# Substitutions in a minibinder against a Mesorhizobium invasion protein

The target was an invasion protein from an unclassified Mesorhizobium, possibly a single domain of it.

Target sequence: MAGRRFRSATFFTALLLAGGTGAFAQQEPSAEKSGWRLNCAADGKCELGFTQINSGQLVTRLLIYKVGKKIVVEYLVPLGVNLQKGILLQIDGKPAFPTQSLYCEAPGCVGFAPLSPDLLAQLKRGAQLKLAFSPHAGSTFYAFDYPLDGFSAQYAAFLSGVVPAEKPQADAGKGPGKPAESN

Starting minibinder: MKKYEELRNMSSEELVKFLYEFFKKHGSKYYSKLKKMKNDPDFFDRFLSTALRIINSGNEKALEEYISFFFED

Predicted complex (target, then binder):
């Protein structure tokens, strides 16, 4: 019967988990995220992209590019995502924007939304974009998370069509960019 | 049916004719815009590439919405 004296041996080893070891670095299932990157072709045409790759395989992607005078947000999601209920763009828990599914190919299913002024404003000021979909099983929504760090600056570079690899769109700081002094 | 399978094998010129007839079916209001697109081959190539992929997937509703988005303004 010996009750568990273990309990009694309560020393307070609280050690200081303050070491805040982010055991919740639960991104283990999370993909490698590229961040927002501007990619320009040799002819000066640019697109803004964000890819997520897991174990060397593309999982999901967002692209922003011009088609004529319009700007679109294009997504790719894996095959098997339920498209019948639609894919949504949601920033920071605000009301979501609908998208239009377009086609599916081996890499995945592609859809788009207009880059409306309201969507753009939310992307510039937001912290987290969710590319959300509903599972067939009728549970909660699932999402791919896209951090918006750097979006506004990269979008500005996208609009300018900066081609000169000169350097980081330091156009505005074209004089003022202090520090980063150029060693 | 025969739309997407045959379109898959069309030349670019044939596909332009198909899209022109498609625009006429939906009211010729898009024809002048289609003619202007030929003067911007990068726009036309991107638009055409996407349209072909939608057609090959059989999603006719998405094709109509995609076309309308670029040509309703």
């Amino acid at each position: 019967m010996a009750g568990r004296r273990f309990r009694s041996a309560t020393f307070f080893t609280a050690l200081l988990l303050a070491g805040g070891t982010g055991a919740f670095a639960q991104q283990e299932p999370s993909a490698e995220k590229s961040g927002w990157r501007l990619n320009c072709a040799a002819d000066g045409k640019c697109e803004l992209g964000f890819t997520q790759i897991n174990s060397g395989q593309l999982v999901t992607r967002l692209l922003i590019y011009k088609v004529g005078k319009k700007i679109v947000v294009e997504y790719l999601v894996p095959l098997g995502v339920n498209l019948q209920k639609g894919i949504l763009l949601q920033i920071d828990g605000k009301p979501a924007f609908p998208t239009q599914s377009l086609y599916c190919e081996a890499p995945g299913c592609v859809g788009f939304a207009p880059l409306s002024p309201d969507l753009l404003a939310q992307l510039k000021r937001g912290a987290q974009l969710k590319l959300a979909f509903s599972p067939h099983a009728g549970s909660t929504f699932y999402a791919f998370d896209y951090p918006l760090d750097g979006f506004s600056a990269q979008y500005a570079a996208f609009l300018s069509g900066v081609v000169p690899a000169e350097k980081p769109q330091a156009d505005a700081g074209k004089g003022p960019g202090k520090p980063a002094e150029s060693n | 049916m025969k739309k997407y399978e045959e379109l898959r094998n069309m030349s670019s010129e044939e596909l332009v004719k198909f899209l022109y007839e498609f625009f006429k079916k939906h009211g010729s209001k898009y024809y002048s815009k289609l003619k202007k697109m030929k003067n911007d081959p990068d726009f036309f190539d991107r638009f055409l590439s996407t349209a072909l992929r939608i057609i090959n997937s059989g999603n006719e509703k998405a094709l109509e919405e995609y076309i309308s988005f670029f040509f309703e303004d």

All structures and outcomes here were computed, and none was confirmed by experiment.

## F43→S

With F43→S, in binder helix 4, the modelled interaction got stronger. The phenylalanine had rested against target V67 and G68. Serine kept the V67 contact and hydrogen-bonded to the backbone of G68, so this target loop probably suited a small polar partner better than a ring. The variant became the current lead.

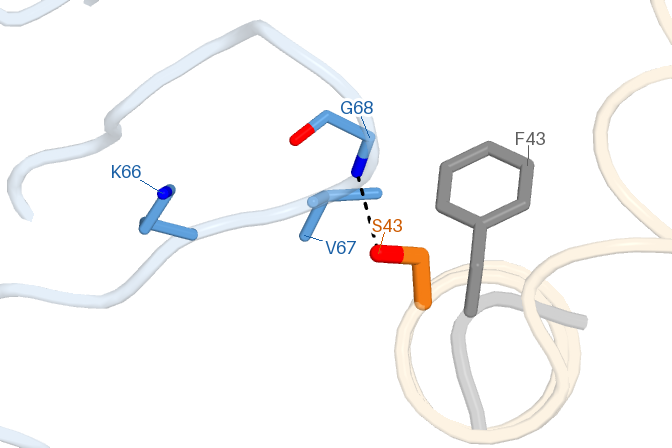
F43→S beside target K66, V67 and G68, with the old side chain gray, the new one orange and the target's residues blue. Only one of the repeated predictions is pictured each time, with dashes for its possible hydrogen bonds; some don't hold up in repeat predictions, and the text doesn't count them.

## T50→I

The helix 4 substitution T50→I weakened the modelled interaction and was dropped. Threonine had only grazed target L102 and Y103. Isoleucine also reached toward target Y65 and E74 without settling against any of them, while binder R46 lost contact with target V67. In this setting, the extra bulk may have disturbed nearby packing.

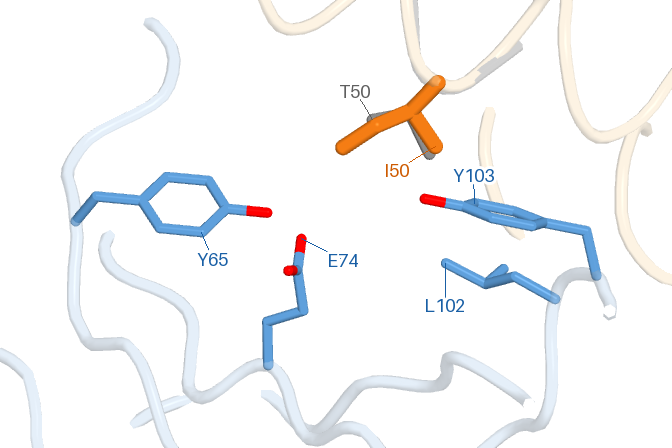
T50→I with target Y65, E74, L102 and Y103.

## F70→I

F70→I, in helix 5, improved the modelled interface. The ring had lain across target V67, K70 and V72, whereas isoleucine met only V67. Binder F69 also left target V72, but hydrogen bonds formed between binder E65 and target Q100 and, through the backbone, between binder E72 and target K70. A more compact hydrophobe may have let the binder's end seat better. This variant became the current lead.

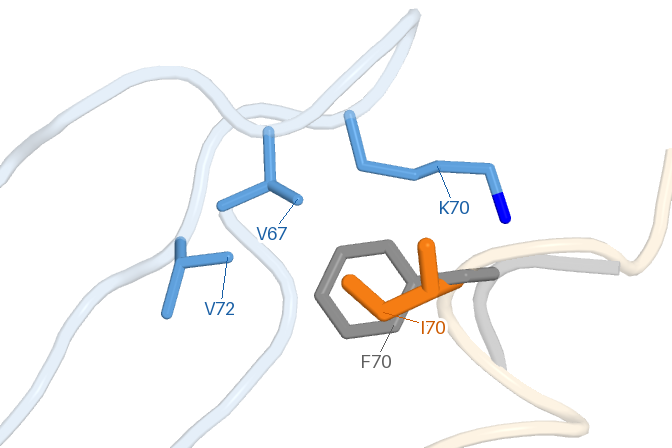
F70→I with target V67, K70 and V72.

## D40→L and E72→L

When the loop substitutions D40→L and E72→L were combined, the modelled interface deteriorated sharply, and neither was kept. Binder D40 had brushed target G68, and its replacement found no stable partner. Binder L72 retained the backbone hydrogen bond to target K70. Binder F69 regained target V72 and the bond to target Q100 disappeared, but such modest shifts hardly explained so large a loss.

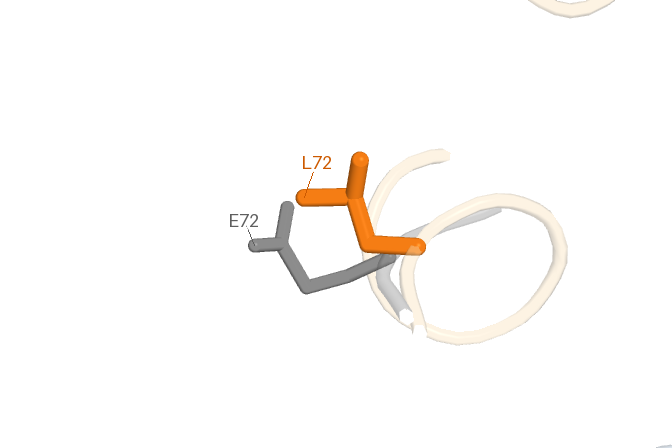
E72→L, with no target residue near enough to be drawn.

## A62→L

A62→L, in helix 5, left the modelled interaction about as strong as before. Alanine had contacted target L102, and leucine added target Q100. However, binder E65 lost its hydrogen bond to that glutamine and binder S57 left target Y103, so gains and losses may have cancelled. Alanine stayed.

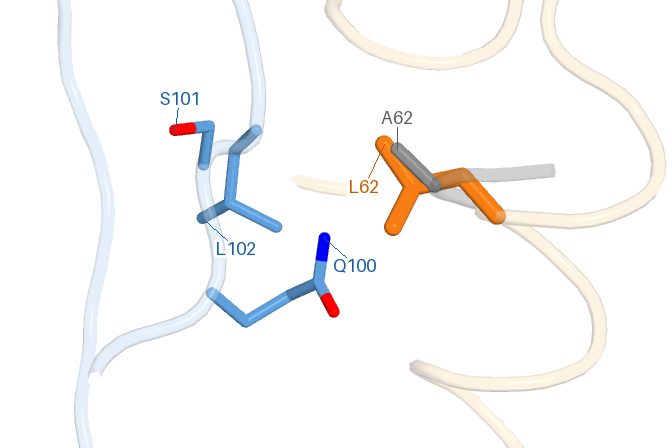
A62→L with target Q100, S101 and L102.

## Y66→F

After Y66→F, also in helix 5, the modelled interface was essentially unchanged. Tyrosine had sat against target L102 and F112, and phenylalanine held only F112. The hydroxyl therefore seemed dispensable as long as a ring remained. The current lead kept its tyrosine.

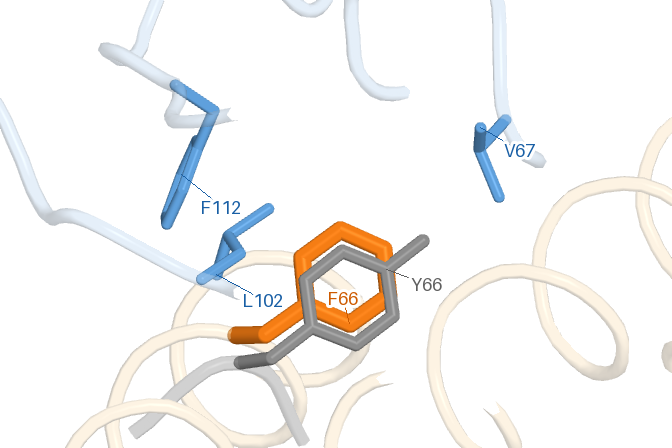
Y66→F with target V67, L102 and F112.

## D45→S and F47→W

Pairing D45→S with F47→W in helix 4 made the modelled interaction much weaker, and both were discarded. Serine gave up the aspartate's salt bridge to target K45. Tryptophan, like the phenylalanine before it, only skimmed target V67. Either the lost charge pair or the awkward accommodation of a larger ring could have contributed.

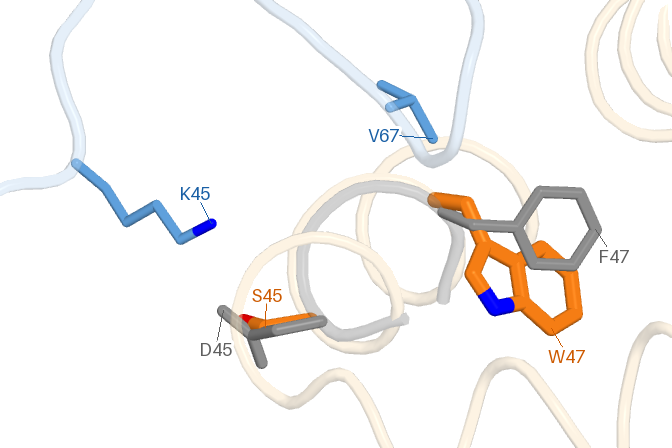
D45→S and F47→W with target K45 and V67.

## E72→L

On its own, E72→L made little difference to the modelled interaction and was not adopted. The hydrogen bond to target K70 survived, as expected for one made through the backbone. The earlier loss with D40→L thus pointed to the replacement of binder D40, or to the combination.

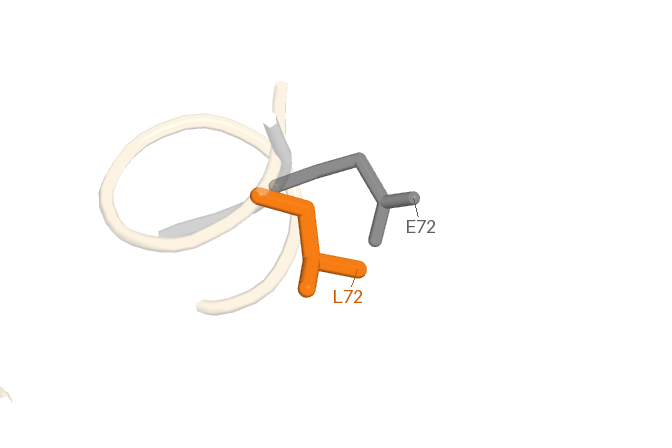
E72→L, with no target residue within drawing distance.

## D45→S and E65→D

With D45→S in helix 4 and E65→D in helix 5, the modelled interface held steady. The salt bridge to target K45 dwindled to a glancing contact, and the shorter acid at binder position 65 touched target Q100 without hydrogen-bonding to it. Neither polar link appeared essential, which cast suspicion on F47→W in the earlier pair, although it was never tested alone. The current lead stood.

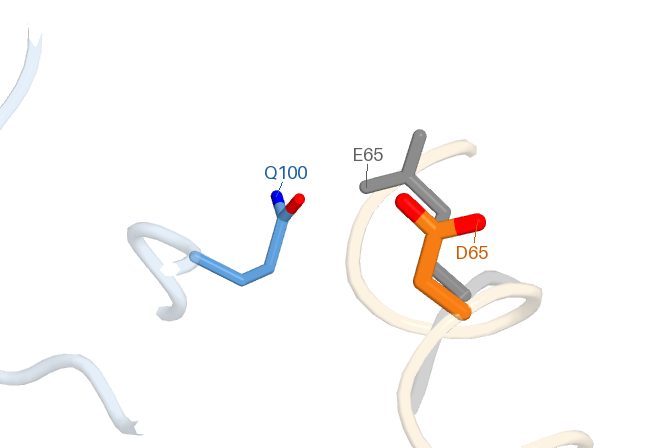
E65→D with target Q100.

## I54→T and S57→A

Together, I54→T and S57→A in helix 4 strengthened the modelled interaction. Threonine preserved the contact with target L102, and alanine the one with target Y103. The gains lay nearby: binder N59 hydrogen-bonded to the backbone of target S101 and binder A62 reached target Q100, though binder E65 lost its bond there. The smaller side chains perhaps allowed a closer approach to this strand, but their contributions could not be separated. Both entered the current lead.

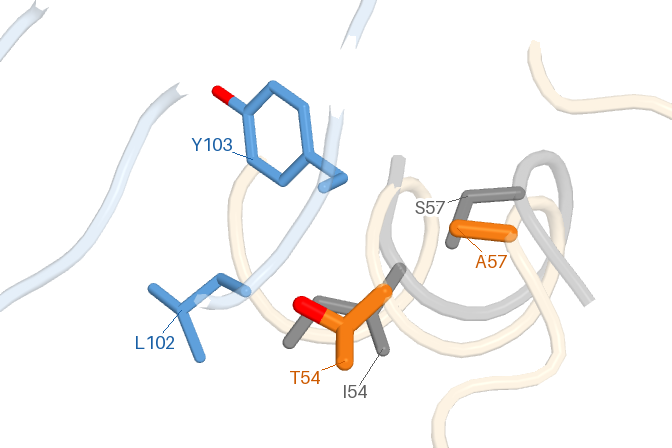
I54→T and S57→A with target L102 and Y103.

## F69→Y

The modelled interaction was about equally strong after F69→Y in helix 5. Both rings nestled among target K70, I71, F112 and P114, with a backbone hydrogen bond to K70. Tyrosine added hydrogen bonds to the backbone of target I71 and L115, which may only have repaid the cost of taking its hydroxyl out of water. Phenylalanine was retained.

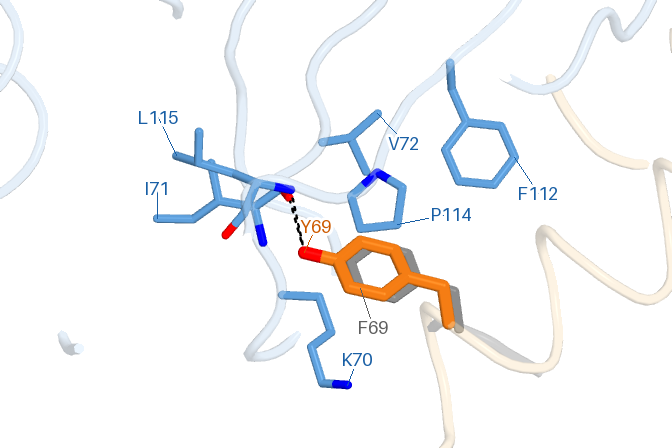
F69→Y with target K70, I71, V72, F112, P114 and L115.

## D42→E and I70→R

D42→E in helix 4, combined with I70→R in helix 5, caused the modelled interface to deteriorate severely. Binder D42 had lain against target K45, near the like-charged target D43, and binder I70 against target V67. The variant could not be placed reliably on the target, so its contacts were unknown. Putting an arginine beside a valine and near target K70 was a plausible cause, though not an isolated one. Both substitutions were rejected.

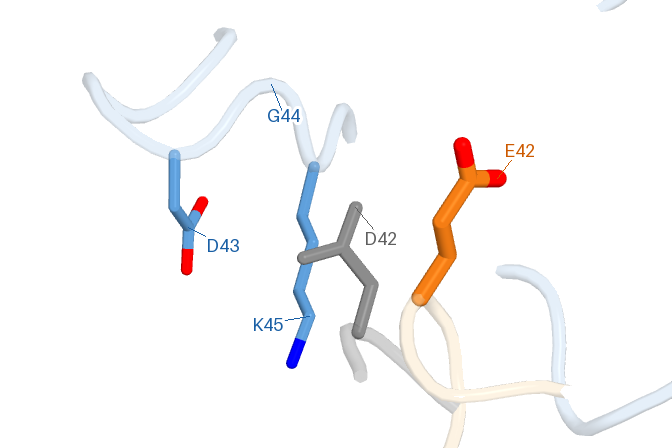
D42→E with target D43, G44 and K45.

## A62→G

A62→G had no appreciable effect on the modelled interface and was not carried forward. Alanine's contacts with target Q100 and L102 faded to light touches along Q100, S101 and L102. Since leucine had also been tolerated, side-chain size seemed to matter little here.

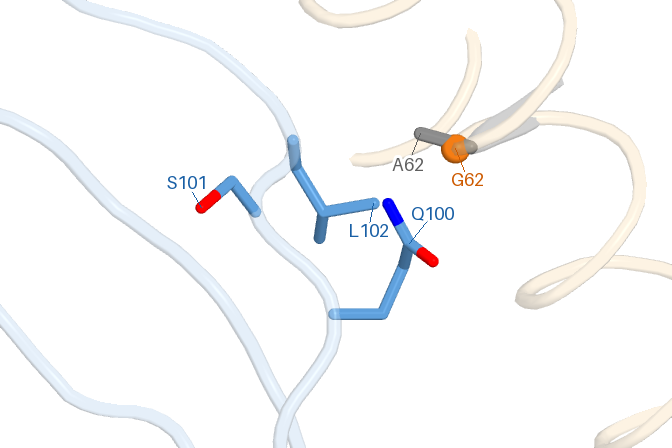
A62→G with target Q100, S101 and L102.

## I70→A

The modelled interaction got weaker with I70→A, so isoleucine remained. Alanine scarcely reached target V67 or K70. Binder R46 also slipped off target V67, and new contacts from binder F47 to that valine and from binder F69 to target V72 did not compensate. Taken with the original phenylalanine, this suggested that a medium-sized hydrophobe fitted best.

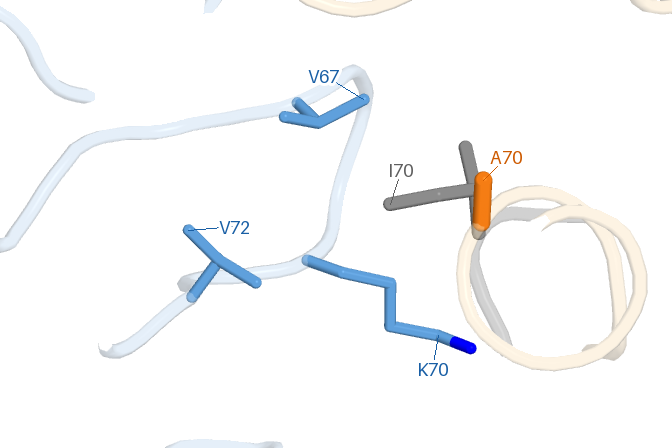
I70→A with target V67, K70 and V72.

## D42→S and E72→S

Introducing D42→S and E72→S together left the modelled interaction at much the same strength. Binder S42 still met target K45 while removing the like-charge pairing with target D43. Binder S72 added a side-chain hydrogen bond to target K70 alongside the backbone one. These apparent gains brought no net benefit, perhaps because water competed at both sites, and neither was kept.

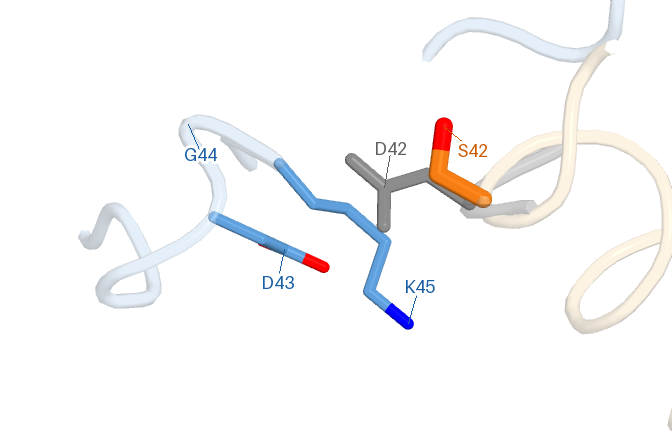
D42→S with target D43, G44 and K45.

## E72→S

E72→S alone left the modelled interface neither better nor worse. The extra hydrogen bond to target K70 formed again. With glutamate, leucine and serine all comparable, this position seemed indifferent to its side chain, and the current lead was unchanged.

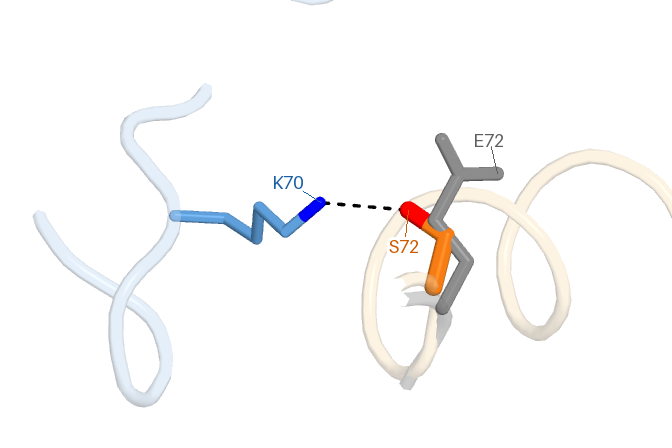
E72→S with target K70.

## M37→L and T50→I

Combining M37→L in helix 3 with T50→I produced no clear change in the modelled interaction, and the pair was set aside. Leucine took over methionine's contact with target V67. Isoleucine now sat against target L102, which threonine had only grazed. Its earlier penalty thus seemed to depend on context, whether the accompanying leucine or the substitutions adopted since.

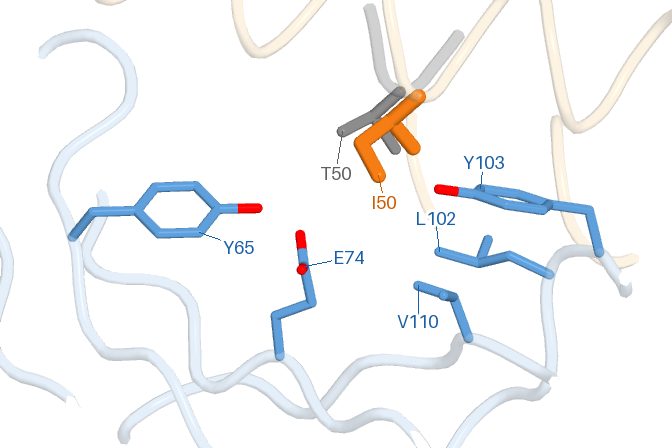
T50→I with target Y65, E74, L102, Y103 and V110.

## The resulting design

The best design carried F43→S, I54→T, S57→A and F70→I. Its interface was predicted with confidence, and its modelled interaction was far stronger than the starting design's.

Final sequence: MKKYEELRNMSSEELVKFLYEFFKKHGSKYYSKLKKMKNDPDSFDRFLSTALRTINAGNEKALEEYISFIFED

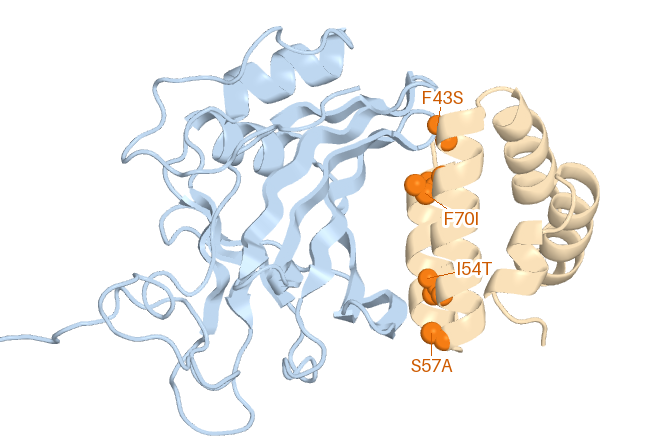
The whole final complex, with the target pale blue, the binder pale orange and the side chains that differ from the start as orange spheres.

## What this target wants

The predictions favored well-fitted side chains on the target's strands over added bulk. Around target V67, which binder M37, S43, R46 and I70 all contacted, they preferred a medium hydrophobe at position 70 and a small polar residue at 43 that could bond to the backbone of target G68. The compact pair T54 and A57 suited target L102 and Y103, with binder N59 bonding to the adjoining backbone.

Rings at binder positions 66 and 69 covered target F112, the latter also reaching P114, and phenylalanine or tyrosine served at either. Binder R46 and R53 formed salt bridges with target E47 and E105, though neither arginine was varied. Binder positions 62 and 72 were permissive, and extra hydrogen bonds at 69 and 72 earned no predicted gain.

The predictions argued against alanine or phenylalanine at binder position 70 and offered no support for isoleucine at 50. They also warned against D40→L, F47→W and I70→R, although each of these was seen only alongside another substitution.